The target was the putative zinc ribbon domain-containing protein.

Target sequence: MKCESCGMPMGKPEDYGAGKVGNKYCRYCTDPKGNLKSREEVRRGWAQFVMKTTGKSQEEAEKSIDAEMKRMPAWKS

Starting antibody Fv, with heavy chain (HC) and light chain (LC) each numbered sequentially: VH: QVQLVQSGAEVKKPGASVKVSCKAFGYTFTNYIIHWVRQAPGQGLEWVGWIDPDDGITRYAQKFQGRVTMTRDTSISTAYMELSRLRSDDTAVYYCARQQIIGYQASLSWGQGTMVTVSS VL: DIQMTQSPSSVSASVGDRVTIACQASQYVVYSVNWYQQRPGKAPQLLIYAASNLQSGVPSRFSGSGSGTDFTLTINSLQPEDFATYYCQQAYRLPPTFGGGTKLEIK

Co-folded model of the target and the binder:
């Protein structure tokens, strides 16, 4: 099952927001109660992740994330 | 379904250059990073670099900096890796692999590999 | 750079056996470790991503575990087609780095 906010796989209970199997969102996109964070909070956390894993600059990472977020169930409209 | 098809084997002399192509099928080319990974005969896997086909941004492993250039042509969904000033220890199979830009960082699909042999 | 130390370098086992392959990162990588299978003469193929997630189409006899620095690939009820070399890879920080590989030979 993949997070509907960021696309991260959720294969174990601890991957889900608040450890709640069946939550549409992963632990990284949710607050301690398992509720989806704001779009900007998710964007900021994901930008830092992309910068670390790819070596992209902040601007490069944010561009990539903005394009992906538009395609995610939680953020498309 | 998703497929990466690479150009054929190359035999080169030391000092020459080689350009390997990787044509993508079955997905939106610009949505995924293309990694290049090589494997010398009987050896493990070594990362060469990546290109983001959306904007052409690249990152290269330090040992290849100055000798490798990665490019793409989005009109034909094709990525390229060019390695210059070849030497015998560049002999390897060169793979392209696609990776999603956001979400988990894994090489989801691999090309079949291109053998590059460098010999005098 | 984060080094990935993979052990054993080779293992011989029989069909039906359980095989465990270990991978240790030189730095904390959370769970950002992938496992690849490479059959002789073929490209690598993704088996496990994010330490424990099975890639689509991979048999359930494969499993992954671990977090932090210590990671394990387990193959239950080994089959003849599992004869291959297995690589771990950290995807936590650039550059991505691979373990040295484990060659699985089936007797």
């Amino acid at each position: 099952m993949k997070c509907e906010s960021c696309g991260m796989p959720m294969g174990k209970p601890e991957d889900y927001g608040a450890g709640k199997v069946g939550n549409k969102y992963c632990r990284y996109c949710t607050d301690p109660k398992g509720n989806l964070k704001s779009r900007e909070e998710v964007r900021r956390g994901w930008a830092q992740f992309v910068m670390k894993t790819t070596g992209k600059s902040q601007e490069e990472a944010e561009k990539s994330i903005d394009a992906e977020m538009k395609r995610m169930p939680a953020w498309k409209s | 379904q998703v497929q990466l098809v690479q150009s054929g084997a190359e035999v080169k002399k030391p000092g020459a250059s080689v350009k390997v192509s990787c044509k993508a099928f079955g997905y939106t080319f610009t949505n995924y990073i293309i990694h290049w990974v090589r494997q010398a005969p009987g050896q493990g896997l070594e990362w060469v670099g990546w290109i983001d086909p959306d904007d052409g941004i690249t990152r290269y492993a330090q040992k290849f900096q100055g000798r490798v250039t990665m490019t793409r042509d989005t009109s034909i969904s094709t990525a390229y890796m060019e390695l210059s000033r070849l030497r015998s220890d560049d002999t390897a199979v060169y793979y392209c692999a696609r990776q999603q830009i956001i979400g988990y960082q894994a090489s989801l699909s691999w090309g079949q590999g291109t053998m590059v042999t460098v010999s005098s | 750079d984060i080094q990935m130390t993979q052990s054993p370098s080779s293992v011989s086992a029989s069909v039906g056996d359980r095989v465990t392959i270990a991978c240790q990162a030189s730095q904390y990588v959370v769970y950002s470790v992938n496992w690849y299978q490479q059959r002789p003469g073929k490209a690598p193929q993704l088996l496990i991503y994010a330490a424990s997630n099975l890639q689509s189409g991979v048999p359930s006899r494969f499993s992954g575990s671990g977090s932090g620095t210590d990671f394990t690939l387990t193959i239950n009820s080994l089959q003849p087609e599992d004869f291959a070399t297995y690589y771990c890879q950290q995807a936590y920080r650039l550059p991505p780095t691979f373990g040295g590989g484990t060659k699985l030979e089936i007797k």

All structures and binding effects described here were predicted, and none was measured.

## Variant 1: LC P96L

LC P96, in CDR-L3, had no consistent contact with the target. With leucine there, predicted binding was essentially unchanged, and the starting design remained the current lead. Leucine found no partner either, although some HC contacts shifted.

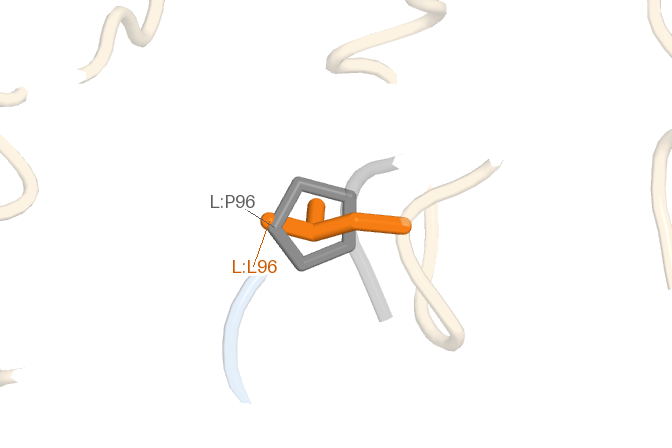
LC P96L, with the old side chain gray and the new one orange; target residues, blue in close-ups, are too distant to appear here. Throughout, dashed lines are the polar contacts of just the one model drawn; the discussion ignores those that don't recur across predictions.

## Variant 2: LC L94Y

LC L94, in CDR-L3, lay against target T54 and shared a backbone-to-backbone hydrogen bond with target K52. Predicted binding was much stronger with tyrosine, and this variant became the current lead. Tyrosine kept both interactions and also reached target G55, suggesting that its ring covered the end of the helix more fully.

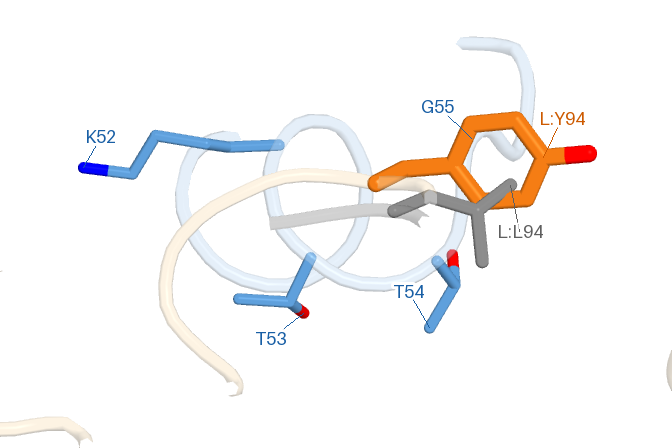
LC L94Y beside target K52, T53, T54 and G55.

## Variant 3: HC I57K and LC N53Y/Y94A

HC I57 (CDR-H2) rested on target E60, LC N53 (CDR-L2) grazed target K12, and LC Y94 contacted target K52, T54 and G55. The combination underperformed in silico and was dropped. HC K57 gained a salt bridge to target E60 and LC Y53 a hydrogen bond to target D15, but LC A94 lost target G55. Removing the ring may have outweighed the gains, though no mutation was tested separately.

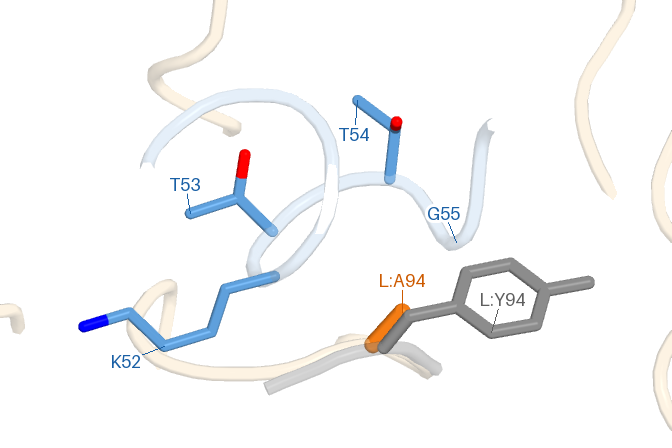
LC Y94A beside target K52, T53, T54 and G55.

## Variant 4: LC V30D

LC V30, in CDR-L1, lacked a stable target contact. The predicted effect of aspartate was neutral, so valine stayed. The new side chain only brushed target Y28.

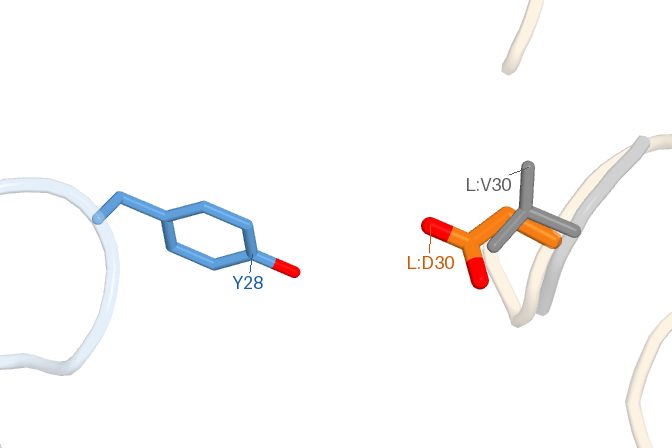
LC V30D near target Y28.

## Variant 5: HC G103A and LC S52A/Y92P

HC G103 (CDR-H3) lightly touched target M8 and F49, LC S52 (CDR-L2) grazed target K12, and LC Y92 (CDR-L3) lay against target K52. This variant was far inferior by the score and was discarded. HC A103 met target C6 and W46, and LC A52 met target K12, but packing around target K52 and T53 thinned. Losing glycine's flexibility or adding proline's rigidity could each have distorted a loop.

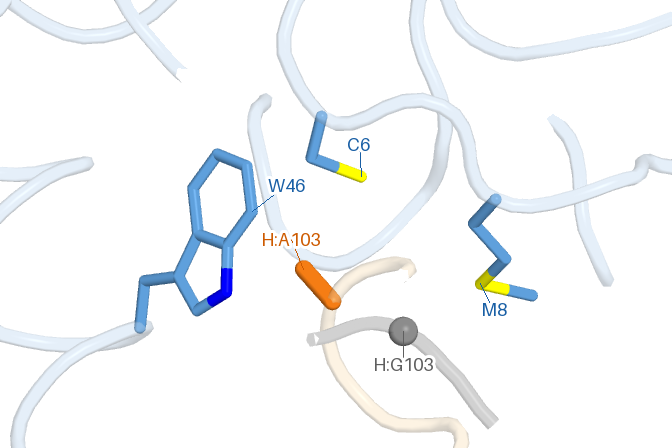
HC G103A with target C6, M8 and W46.

## Variant 6: HC I101A and LC Y31I/R93T

HC I101 (CDR-H3) skimmed target V50, S64 and E68. LC Y31 (CDR-L1) hydrogen-bonded to target R27 and Y28, and LC R93 (CDR-L3) leaned on target K52. The variant performed like the current lead in silico and was not kept. HC A101 lost contact and LC I31 lacked the hydrogen bonds, while LC T93 still met target K52. Those losses were perhaps minor, or offset by new packing from HC I102 and Y104.

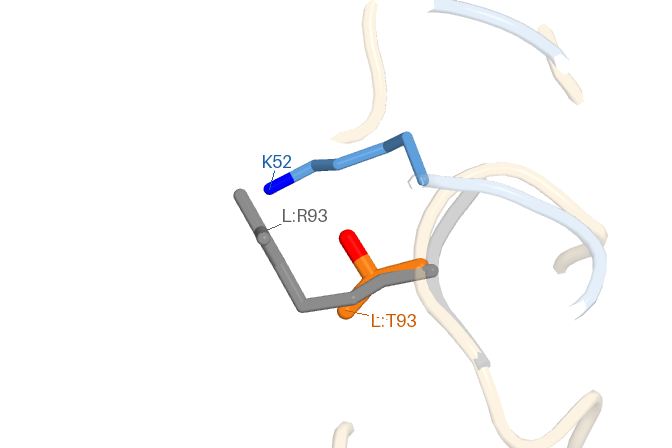
LC R93T beside target K52.

## Variant 7: HC G103D

HC G103 made only glancing contact with target M8 and F49. Predicted binding was far weaker with aspartate, so glycine was retained. The complex could not be modelled reliably, leaving the new contacts unknown. Plausibly this site needed a flexible backbone or had little room for a side chain, especially a charged one near nonpolar residues. That would also fit variant 5.

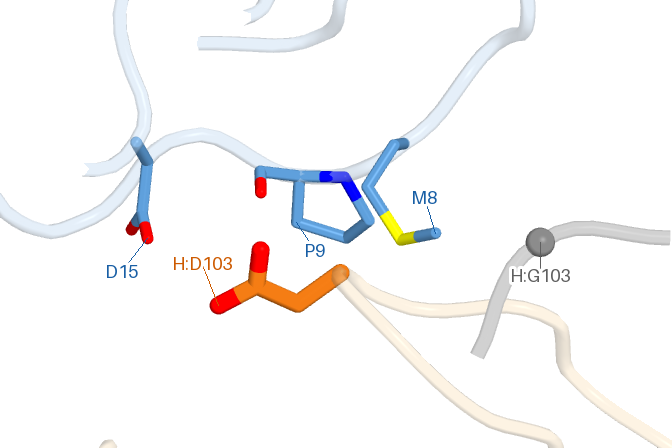
HC G103D overlaid on the current lead's pose, with target M8, P9 and D15.

## Variant 8: HC N31W/W50T/R59H

HC N31 (CDR-H1) hydrogen-bonded to target R71. In CDR-H2, HC W50 covered target T54 and K56 and bonded to the T54 backbone, while HC R59 bonded to the target G55 backbone and paired with target E60. The predicted effect was strongly negative, and the current lead stood. No dependable binding geometry emerged. Replacing both backbone-binding side chains was a possible cause, but the bulky HC W31 could also have contributed.

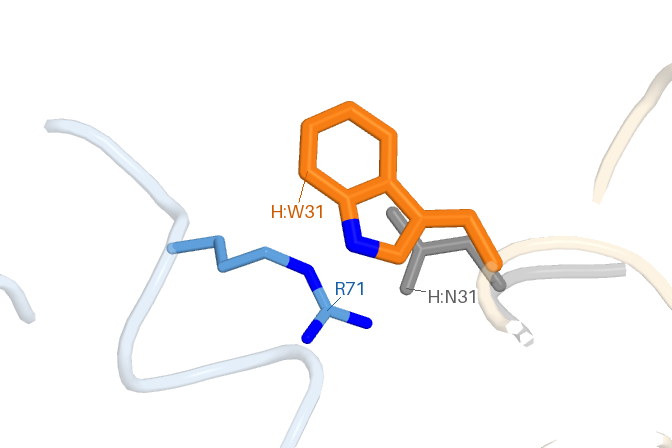
HC N31W overlaid on the current lead's pose, with target R71.

## Variant 9: HC Q105T

HC Q105, in CDR-H3, sat against target F49 and T53. Threonine was comparable by the score and was not adopted. The shorter side chain hardly reached either residue, suggesting that this packing contributed little.

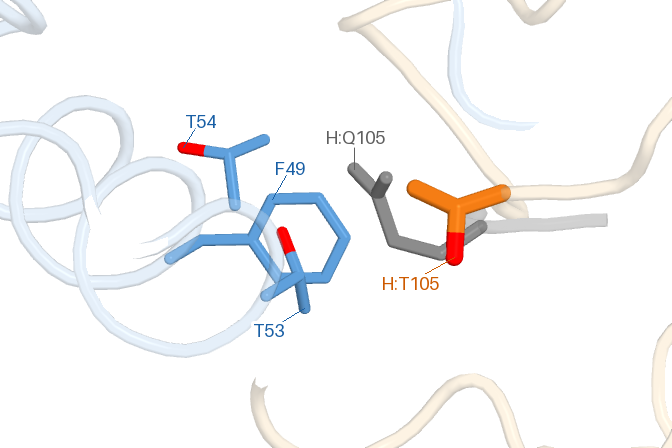
HC Q105T with target F49, T53 and T54.

## Variant 10: HC S107H

HC S107, in CDR-H3, made no lasting target contact. The histidine variant outperformed the current lead in silico and replaced it. Histidine had no target partner either, so its own contacts did not explain the gain. HC I102 newly met target C6 and I65, hinting at an indirect effect on loop shape.

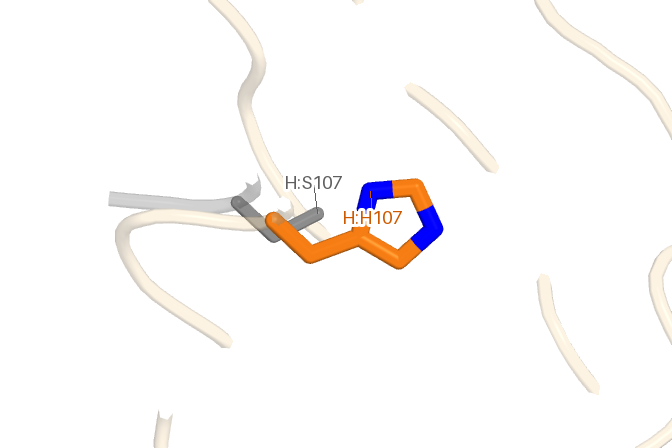
HC S107H, with no target residue near enough to draw.

## Variant 11: HC Q99L and LC V30D/Y94L

Neither HC Q99 (CDR-H3) nor LC V30 consistently touched the target, whereas LC Y94 contacted target K52, T54 and G55. Predicted binding was stronger, and all three mutations were carried into the current lead.

LC D30 formed a salt bridge with target R27 and a hydrogen bond with target Y28. LC L94 kept the backbone bond and covered target T53 and T54, while HC L99 just grazed target T54. Elsewhere, CDR-H3 gained contacts with target W46 and F49, and CDR-H2 lost salt bridges to target E60 and K63. Since LC V30D alone had been neutral and tyrosine had beaten leucine at LC 94, the gain probably depended on HC L99 or on the combined context.

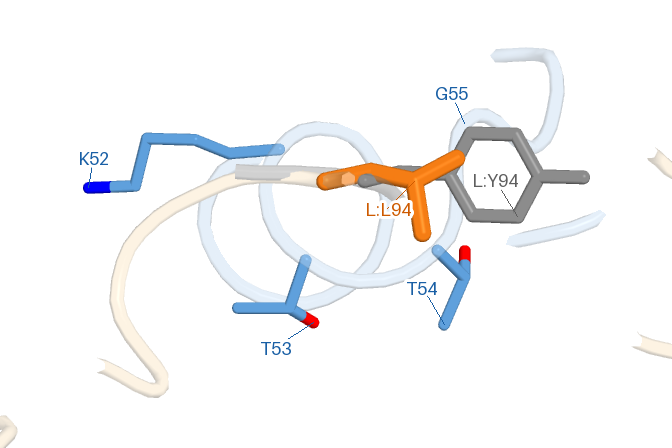
LC Y94L beside target K52, T53, T54 and G55.

## Variant 12: LC D30W

LC D30 paired with target R27 and hydrogen-bonded to target Y28. Tryptophan was inferior by the score, so aspartate stayed. The indole merely brushed target Y28, and both polar interactions disappeared. A small acid apparently suited this arginine-bearing patch better than a bulky neutral ring.

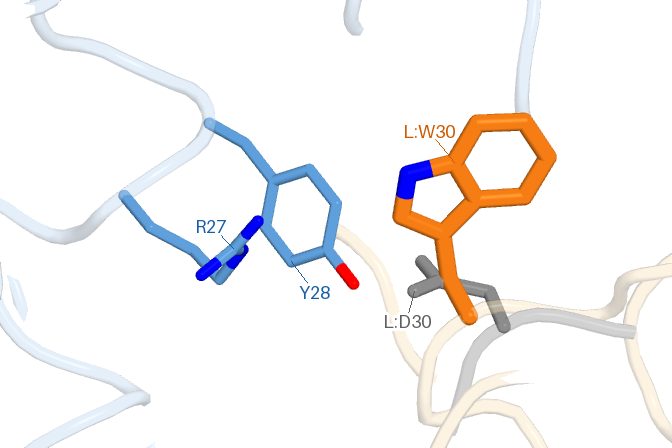
LC D30W with target R27 and Y28.

## Variant 13: HC Y104W

HC Y104, in CDR-H3, nestled among target C6, Y28, G45, W46 and F49, hydrogen-bonding to the G45 and W46 backbone. Tryptophan left predicted binding about the same and was not retained. It lost those bonds but kept the packing and added target C29, so extra surface may have compensated.

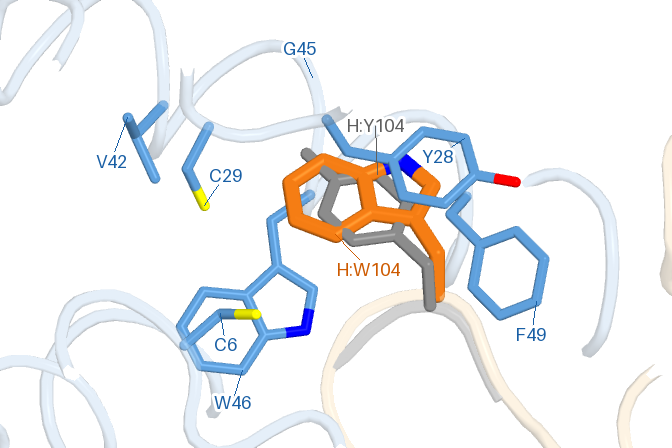
HC Y104W among target C6, Y28, C29, V42, G45, W46 and F49.

## Variant 14: LC R93D

LC R93 lay alongside target K52. Reversing its charge had a neutral predicted effect, and the current lead was unchanged. Aspartate formed a salt bridge with that lysine, but the cost of shedding water may have cancelled the benefit.

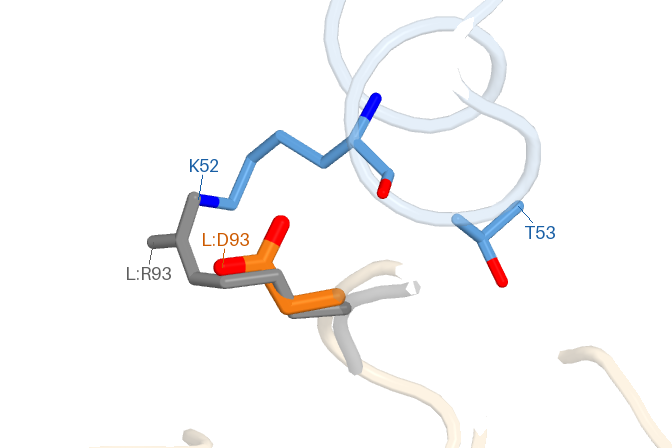
LC R93D beside target K52 and T53.

## Variant 15: HC I102Y/Y104F and LC Y49I

HC I102 (CDR-H3) and LC Y49 (framework) both rested on target P9, while HC Y104 occupied the pocket around target W46. The variant underperformed by a wide margin in silico and was rejected. Both contacts with target P9 survived, but HC F104 lost the backbone hydrogen bonds and retained only target Y28 and F49. Unlike tryptophan, phenylalanine offered no extra surface to offset the missing hydroxyl. That was a plausible cause, though the other mutations could share responsibility.

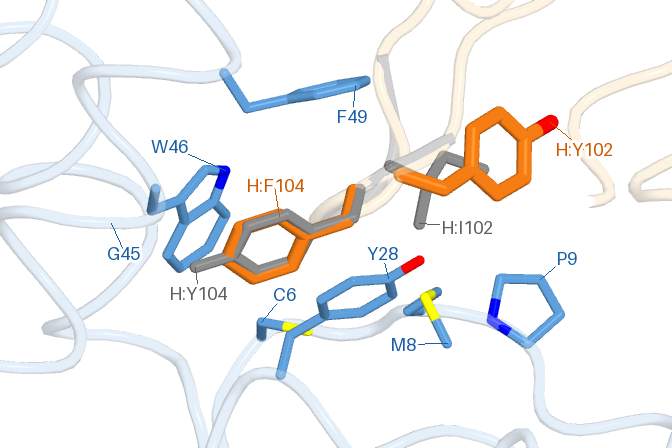
HC I102Y/Y104F with target C6, M8, P9, Y28, G45, W46 and F49.

## Variant 16: LC N53H

LC N53 made faint contact with target G11, K12 and D15. Histidine was roughly level by the score and was not taken forward. It packed against target K12 and hydrogen-bonded to target D15, but other binder contacts with target P9 and K12 vanished, perhaps balancing the gain.

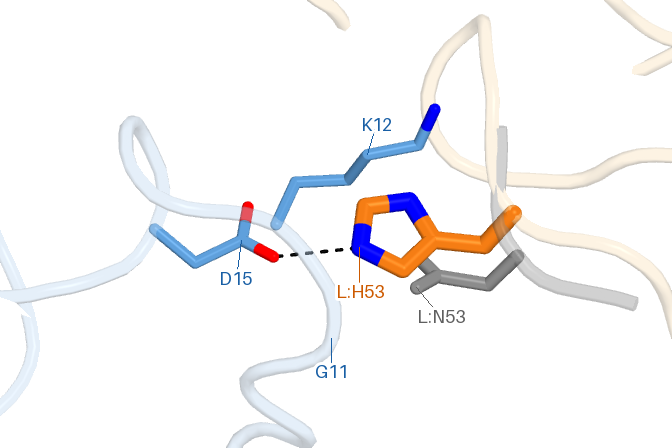
LC N53H near target G11, K12 and D15.

## What the predictions favored

Variant 11 was best overall, with far stronger predicted binding than the start. It carried HC Q99L/S107H and LC V30D, with LC 94 back at leucine.

Final sequence: VH: QVQLVQSGAEVKKPGASVKVSCKAFGYTFTNYIIHWVRQAPGQGLEWVGWIDPDDGITRYAQKFQGRVTMTRDTSISTAYMELSRLRSDDTAVYYCARLQIIGYQAHLSWGQGTMVTVSS VL: DIQMTQSPSSVSASVGDRVTIACQASQYVDYSVNWYQQRPGKAPQLLIYAASNLQSGVPSRFSGSGSGTDFTLTINSLQPEDFATYYCQQAYRLPPTFGGGTKLEIK

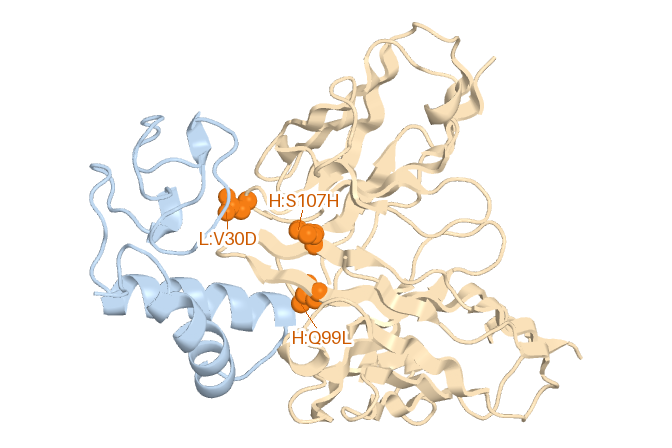
The final complex, with the target pale blue, the binder pale orange and side chains that differ from the start as orange spheres.

The predictions favored a large aromatic at HC 104, tyrosine or tryptophan, in the pocket lined by target C6, Y28, W46 and F49, with glycine beside it at HC 103. In the model, the target stretch from K52 to K56 was held by hydrogen bonds to its backbone from HC W50, HC R59 and LC L94, plus a salt bridge from HC D52. LC 94 suited leucine or tyrosine, depending on context. Histidine at HC 107 helped without direct contact, and an acid at LC 30 complemented target R27 in the final design.

The predictions argued against aspartate at HC 103 and tryptophan at LC 30. Less certainly, because they came in combinations, they disfavored phenylalanine at HC 104, proline at LC 92, alanine at LC 94 or HC 103, and replacement of HC W50 and R59. Extra polar contacts at LC 53 or LC 93 brought no computed advantage, so preserving the aromatic pocket and the backbone hydrogen bonds appeared to matter more.